# Mutating a minibinder against a Luteibacter GCN5-related N-acetyl-transferase

The binder covers a patch where a strand near the target's N-terminus lies beside a helix bearing both polar and hydrophobic side chains. The target is a GCN5-related N-acetyl-transferase from Luteibacter, and the binder is a 78-residue minibinder. Nothing here is measured: all structures and outcomes are computed predictions.

Target sequence: MAADIGIRDAPDEGRFIAELGRQSASAWYERNGRVLRFFRVDISQALIENGVGIQLMRVALAQARLQGFLVEPACDFVTEYMRDNPETQDLLTSDGWRMLQRSDNNALTEREISVLRGIAAGLENKQIAERLGLSTETVKEHLSHAMSKLQANNRTHAVAIALKRGFLR

Starting binder: QDEPTDADFEAAYERAQEALSGNPDVSLTFDPETGQLVPTIPLAAAGSPEVDDVMDQAFNFFYDARRFRLRRRRRRRR

Predicted starting complex, target first:
């Protein structure tokens, strides 16, 4: 019998909650006008290992976008999620944008380097996705961003440029 | 009554349901207590690339249909 996870906003409690029977994971926030400041994520190890934390954040940020909120990531879990998922960054406040842009924004990210390393090792996107714990669509997105940053015409060219520039070892 | 009833919202809801139809174990349901859309995801599918993609598509259709309605509703509550 398959178990299902419901993911919802509980504004009276100040959290997004993922519920699975008696278990739950929570992304806690404070609301200041149209800004949600996420300050803590509570999640069990078992739920992390099943990808519930990623789904909780994906849904929480999608629902925040739907309702017209901006977001301040005030804990490492949410900050790292938004850094790893650039499509969420339009939700950031001006200060949040500046925090995430403090590193060289034309440099390849660690995920982009990991994807290119997999390609250099001869792996298909599906194999890279499995190795990195990502979807194949997310691997394709990292590759596309890497190719744009490297001004590469295809995935083979991207690996060649990355090797020349010292991004790969 | 702030229920989503206009044709643009209904079209977006149907497009979202079509996107989800390739993954019948994933659904968006209306929660009448909070008035929000609540996804239901099988535990075994959490973290699946296919689930991620269909959920993103579904929310994007919905976002495009709803963004101005929510903002105008708040303006009138002055």
């Amino acid at each position: 019998m398959a178990a299902d996870i419901g993911i919802r906003d509980a504004p009276d409690e100040g959290r997004f909650i993922a519920e699975l029977g008696r278990q739950s994971a929570s992304a806690w926030y404070e609301r200041n006008g149209r800004v949600l400041r996420f300050f803590r994520v509570d999640i069990s190890q078992a739920l992390i290992e099943n990808g519930v934390g990623i789904q909780l954040m994906r849904v929480a940020l999608a629902q925040a976008r739907l309702q017209g909120f901006l977001v301040e990531p005030a804990c490492d879990f949410v900050t790292e999620y938004m850094r790893d998922n650039p499509e969420t960054q339009d939700l950031l406040t001006s200060d949040g944008w500046r925090m995430l842009q403090r590193s060289d924004n034309n440099a390849l990210t660690e995920r982009e380097i990991s994807v290119l390393r997999g390609i250099a090792a001869g792996l298909e996107n599906k194999q890279i996705a499995e190795r990195l714990g990502l979807s194949t669509e997310t691997v394709k997105e990292h590759l596309s961003h890497a190719m744009s940053k490297l001004q590469a015409n295809n995935r083979t060219h991207a690996v060649a440029i990355a090797l020349k520039r010292g991004f790969l070892r | 009554q702030d229920e989503p009833t206009d044709a643009d919202f209904e079209a977006a809801y149907e497009r979202a349901q079509e996107a989800l139809s390739g993954n019948p174990d994933v659904s968006l349901t209306f929660d009448p207590e909070t008035g929000q859309l609540v996804p239901t995801i099988p535990l075994a599918a959490a973290g699946s690339p296919e689930v991620d993609d269909v959920m993103d598509q579904a929310f994007n259709f919905f976002y495009d249909a709803r963004r101005f309605r929510l903002r105008r509703r708040r303006r009138r509550r002055r």

The binder's second strand pairs with the target strand, and backbone hydrogen bonds join binder P39, I41 and L43 to target I7, I5 and A3. The binder's second helix lies along the target helix, setting D52 and D56 against target R58, and F59, F62 and Y63 against the target stretch from A62 to L66.

Every mutation is in the binder. Each variant is built on the incumbent, the best design so far, and compared with it.

## 1. R74L

R74 sits in the arginine-rich end of the binder's second helix and has no lasting contact with the target. Leucine swaps its charge for a hydrophobic side chain.

The variant ranks about level with the incumbent and is not kept. L74 finds no partner either, so the position probably lies too far from the interface to matter.

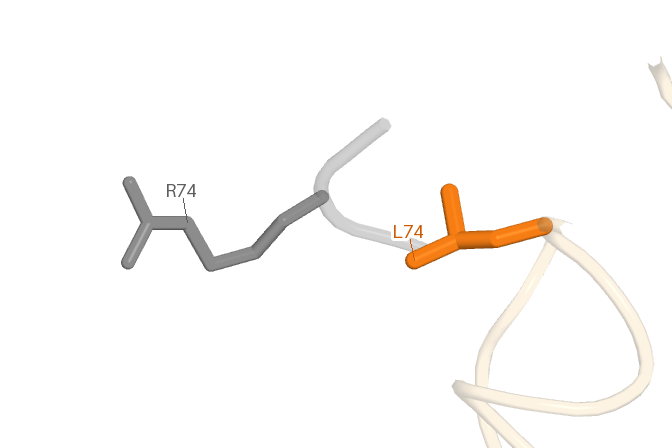
R74L with the old binder laid onto the new pose, the old side chain gray and the new one orange; target residues, blue in close-ups, are too distant to be drawn here. Throughout, dashed lines are the polar contacts of just the one model drawn; the description keeps to bonds found in a majority of the models.

## 2. Q36F+P42I

Both mutations put hydrophobic side chains on the binder's second strand. Q36 rests against target R8, D9 and Q63 and hydrogen-bonds to the D9 backbone, while P42 only grazes target A3 and D4.

This pair ranks far lower and is dropped. The binder can no longer be placed reliably, so its new contacts are unknown. Phenylalanine is bulky and cannot make glutamine's hydrogen bond, which is a plausible cause, but its effect cannot be separated from that of P42I.

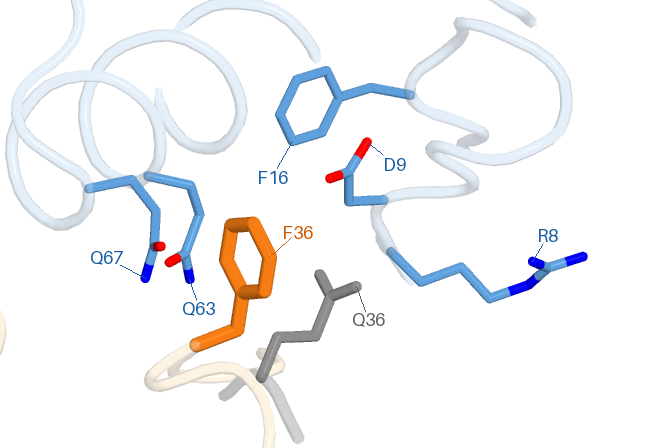
Q36F, with target R8, D9, F16, Q63 and Q67.

## 3. P49T

P49, at the start of the binder's second helix, makes no consistent target contact. Threonine removes the ring's constraint on the backbone and adds a hydroxyl.

The ranking hardly moves, and the incumbent stays. T49 has no regular partner. Nearby, binder G47 gains a backbone hydrogen bond with target N50, apparently too little to make a difference.

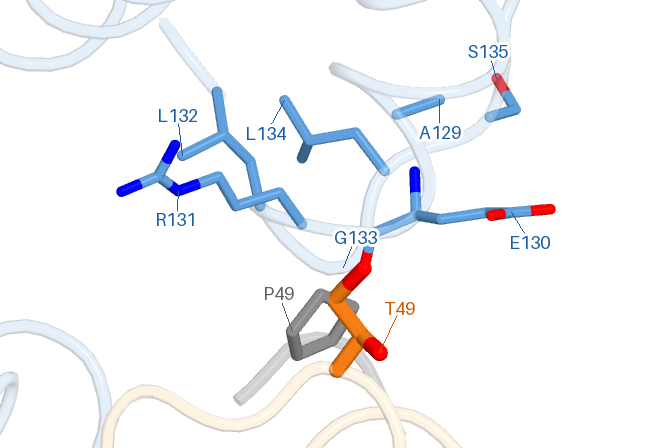
P49T, with target residues A129 through S135.

## 4. L70H

Histidine, a more polar residue, replaces L70, which lies late in the binder's second helix without engaging the target.

Ranking neither higher nor lower to any real degree, the variant is set aside. H70 also stays clear of the target, which likely explains the indifference.

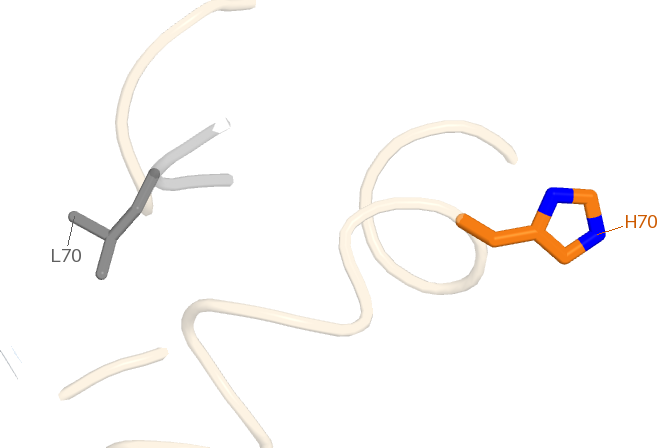
L70H with the old binder laid onto the new pose and no target residue near enough to draw.

## 5. G47N+F59V

G47, in the loop before the binder's second helix, brushes target Q55. F59, within that helix, presses against target A62 and Q63. The loop gains an amide, and the helix trades a ring for a short branched side chain.

The variant ranks lower, so neither mutation is retained. The binder shifts on the target: N47 meets target N50, and V59 keeps target A62 but loses Q63. Valine may be too small to cover the surface under the ring, although losing the flexible glycine could also contribute.

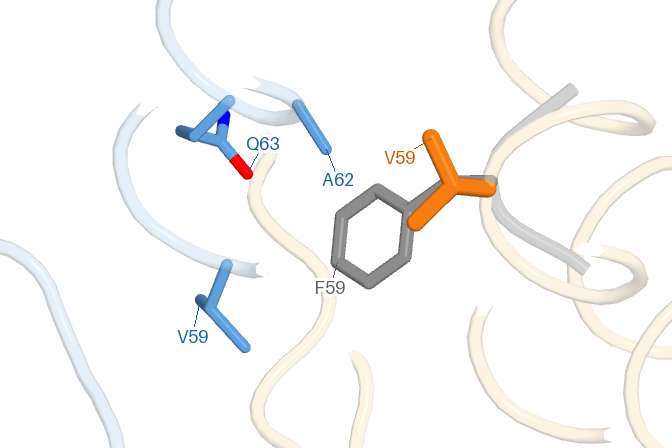
F59V, with target V59, A62 and Q63.

## 6. F59E+R66A

Glutamate replaces the F59 ring that covers target A62 and Q63. Farther along the same binder helix, alanine replaces R66, which leans on target L66.

Together they rank lower, and the incumbent holds. No dependable arrangement of the complex emerges. Placing a carboxylate against the methyl group of target A62 is expected to be costly, but this variant alone cannot assign the loss to either mutation.

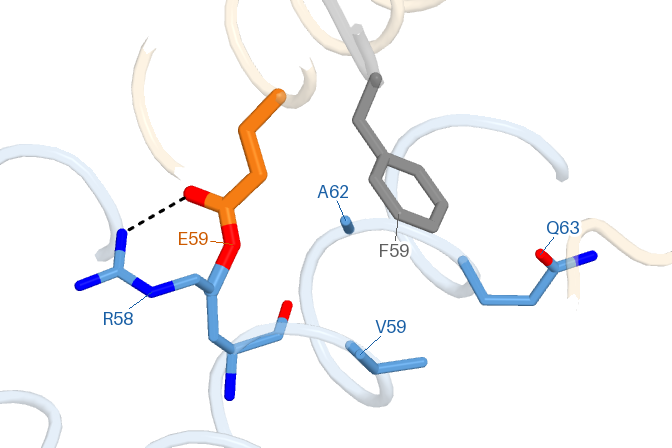
F59E, with target R58, V59, A62 and Q63.

## 7. Q36E

Binder Q36 touches target R8, D9 and Q63 and hydrogen-bonds to the D9 backbone. Glutamate keeps nearly the same shape while turning the amide into an acid.

Q36E ranks lower and is discarded. Its placement is too uncertain for contacts to be read. Glutamate cannot donate a hydrogen bond as glutamine does, and it would bring negative charge near target D9. These costs may outweigh any attraction to target R8.

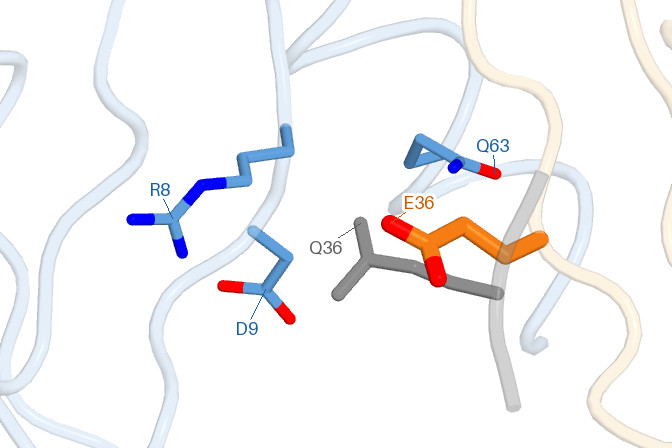
Q36E, with target R8, D9 and Q63.

## 8. P42K

P42, at the end of the binder's second strand, makes only glancing contact with target A3 and D4. Lysine supplies a flexible, positive side chain and a backbone NH.

The variant ranks higher and becomes the incumbent. K42 forms a salt bridge with target D4. Elsewhere, binder G47 gains a backbone hydrogen bond with target N50, and binder Y63 reaches target A62. The salt bridge is the most visible change but need not be the cause, since removing proline may simply let the strand and following loop settle better.

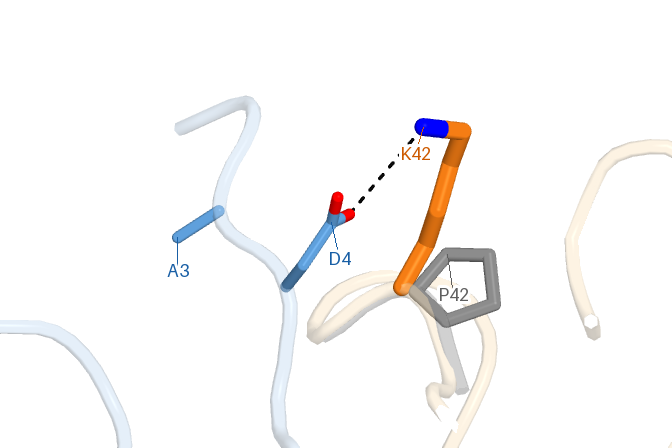
P42K, with target A3 and D4.

## 9. Q36D

In the new incumbent, Q36 still lies against target R8 and D9 and bonds to the D9 backbone. Aspartate is both acidic and shorter.

This variant ranks far lower, and Q36 stays. D36 touches and hydrogen-bonds to target Q63, but the bond to the target backbone is gone and its charge sits close to that of target D9. Together with Q36E, this suggests that the site suits a neutral hydrogen-bond donor with glutamine's reach. The variant containing Q36F fits that reading too.

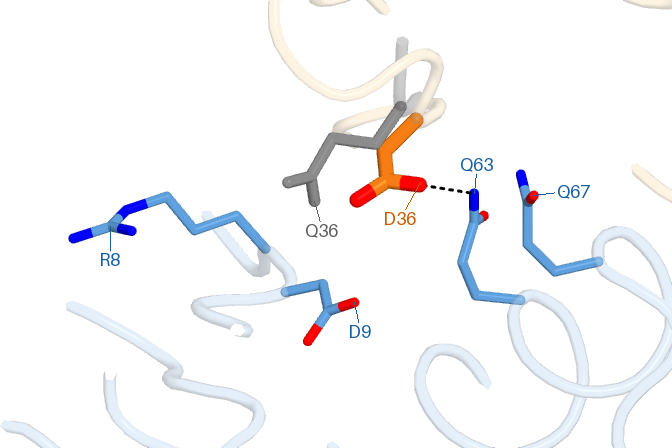
Q36D, with target R8, D9, Q63 and Q67.

## 10. R74E

This mutation reverses the charge of R74, near the end of the binder's second helix, where arginine has no persistent target partner.

The rank is essentially unchanged, and so R74 remains. E74 makes no lasting contact. With leucine and glutamate both tolerated, this position appears to contribute little to predicted binding.

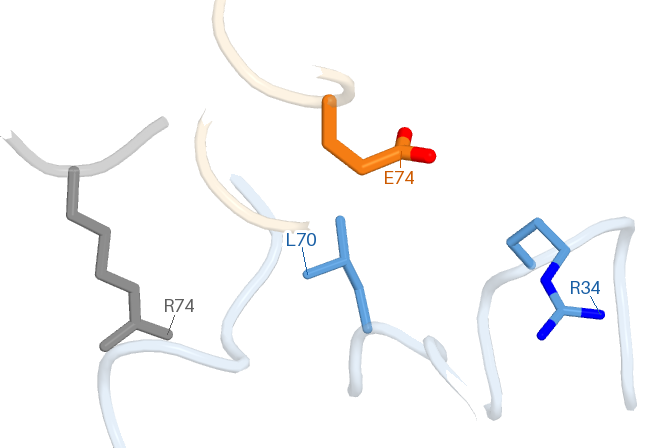
R74E with the old binder laid onto the new pose, alongside target R34 and L70.

## 11. R66A

In the incumbent, binder R66 lies against target L66 and hydrogen-bonds to its backbone. Alanine cuts this helical side chain back to a methyl group.

Variant and incumbent rank about equally, and the incumbent is retained. A66 loses the arginine's contacts, which therefore seem dispensable. This also points to F59E as the likelier source of the drop in variant 6, although that variant lacked P42K.

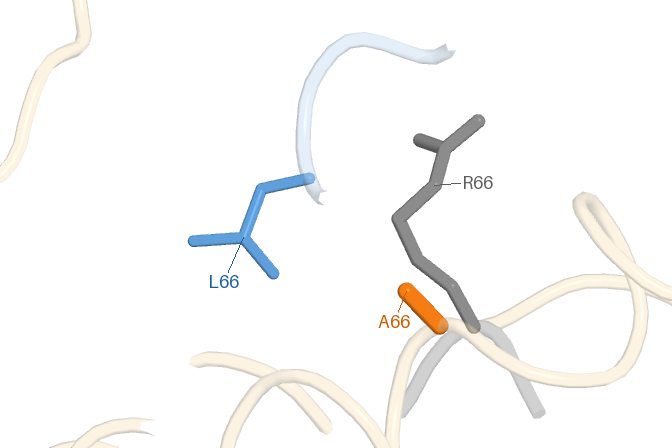
R66A, with target L66.

## 12. A46V

A46, in the binder loop between the second strand and second helix, touches target G51, and its backbone hydrogen-bonds to target Q55. Valine adds branched hydrophobic bulk.

A46V ranks higher and joins P42K in the incumbent. V46 contacts target G51, V52 and Q55. Binder G47 now bonds through its backbone to target Q55 instead of N50, binder P39 meets target I7, and binder M55 meets target V59. Binder L43 loses touch with target L20, as does binder Y63 with target A62. Valine probably fills the space at the start of the target helix more fully, though the wider adjustment may share in the gain.

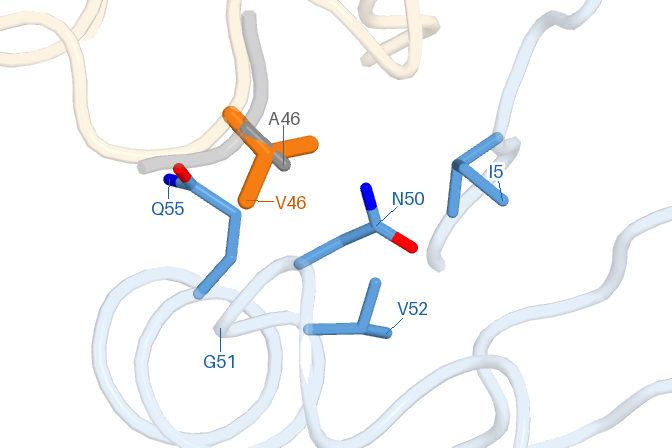
A46V, with target I5, N50, G51, V52 and Q55.

## 13. K42D+L43I

Aspartate reverses the charge of K42, the salt-bridge partner of target D4. Isoleucine moves the branch point of the adjacent loop residue L43, which nestles against target A3, I5 and N50 and pairs with the A3 backbone.

The result is a near tie in rank, and neither mutation is carried forward. I43 preserves leucine's contacts, while D42 puts like charges together at target D4. Unless isoleucine offsets a loss, the salt bridge matters little, which supports proline removal as the explanation for variant 8.

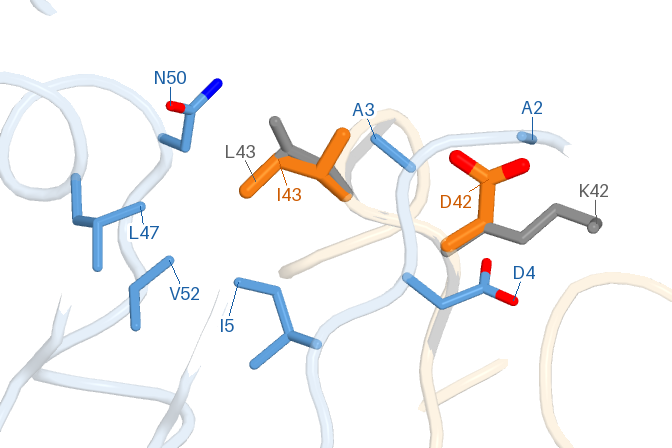
K42D+L43I, with target residues including A3, D4, I5 and N50.

## 14. V38T+D52N

V38, on the binder's second strand, rests on target R8. D52, on its second helix, hydrogen-bonds to target Q55 and lies against target R58 in a salt bridge. Both mutations roughly preserve shape, one adding a hydroxyl and the other removing a charge.

The pair ranks higher, and both mutations enter the incumbent. T38 only skims target I7 and R8. N52 gives up the salt bridge but keeps the bond to target Q55 and the contact with R58. The backbone of binder G35 gains a hydrogen bond to target Q63, while packing is lost between binder P39 and target I7 and between binder V46 and target G51.

These contacts do not clearly explain the gain, and neither mutation is tested alone.

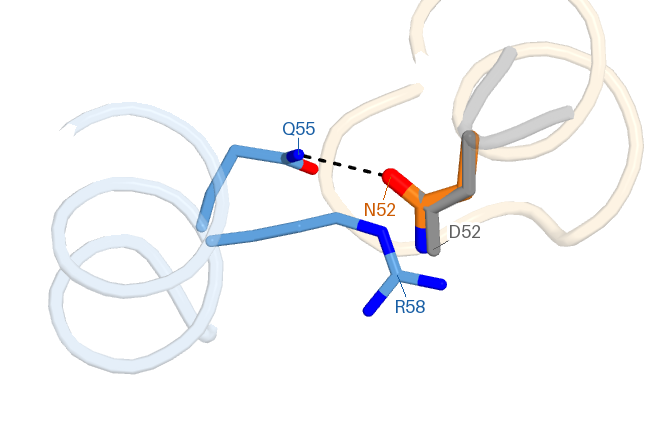
D52N, with target Q55 and R58.

## 15. F59Q

Binder F59 still covers target A62 and Q63 where the helices meet. Glutamine is polar and flexible but carries no charge.

The variant ranks lower, leaving F59 in place. Q59 scarcely reaches target A62, and binder M55 loses target V59, although binder P39 regains its packing against target I7. This single mutation suggests that a large hydrophobic side chain matters here, consistent with the variants containing F59V and F59E.

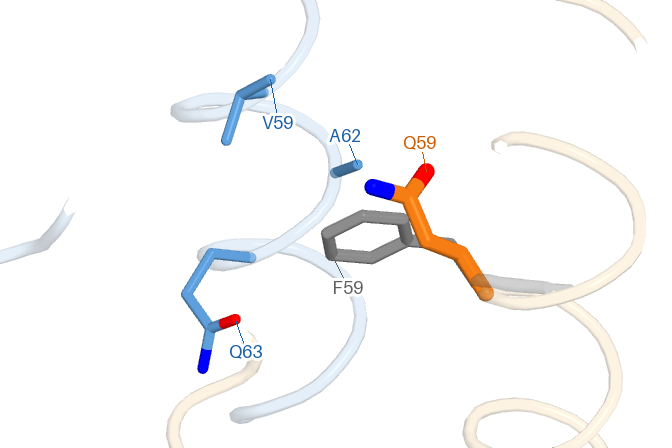
F59Q, with target V59, A62 and Q63.

## The final design

The overall best is variant 14, which carries V38T+P42K+A46V+D52N. It ranks far higher than the starting binder, and its interface is predicted with confidence.

Final binder: QDEPTDADFEAAYERAQEALSGNPDVSLTFDPETGQLTPTIKLAAVGSPEVNDVMDQAFNFFYDARRFRLRRRRRRRR

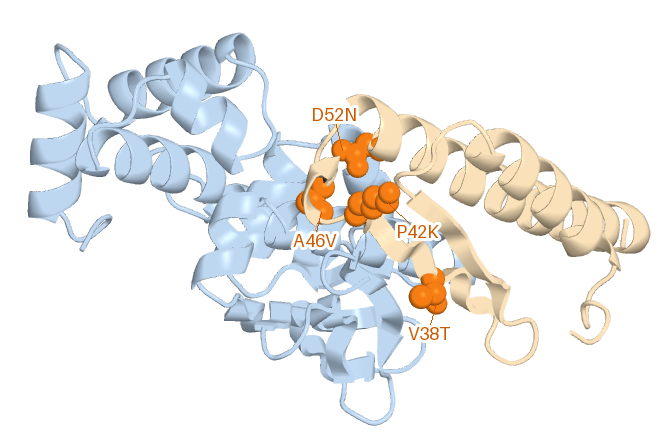
The whole final complex, with the target pale blue, the binder pale orange and side chains that differ from the start shown as orange spheres.

## What this target wants from a binder

Along the target strand, the predictions favor backbone pairing through binder P39, I41 and L43, with glutamine at binder position 36 bonding to the target D9 backbone. They prefer lysine to proline at binder position 42, though positive charge seems optional, and appear to accept either leucine or isoleucine at 43.

Along the target helix, they favor valine over alanine at binder position 46, against target V52 and Q55, and phenylalanine at binder position 59, over target A62 and Q63. Binder M55, F62 and Y63 extend the modelled packing and D56 pairs with target R58, but these positions are untested. Threonine at binder position 38 and asparagine at 52 are favored as a pair.

The predictions argue against acids at binder position 36, possibly against an aromatic ring there too, and against smaller or polar replacements for binder F59. The mutations tried at binder positions 49, 66, 70 and 74 make little difference on their own.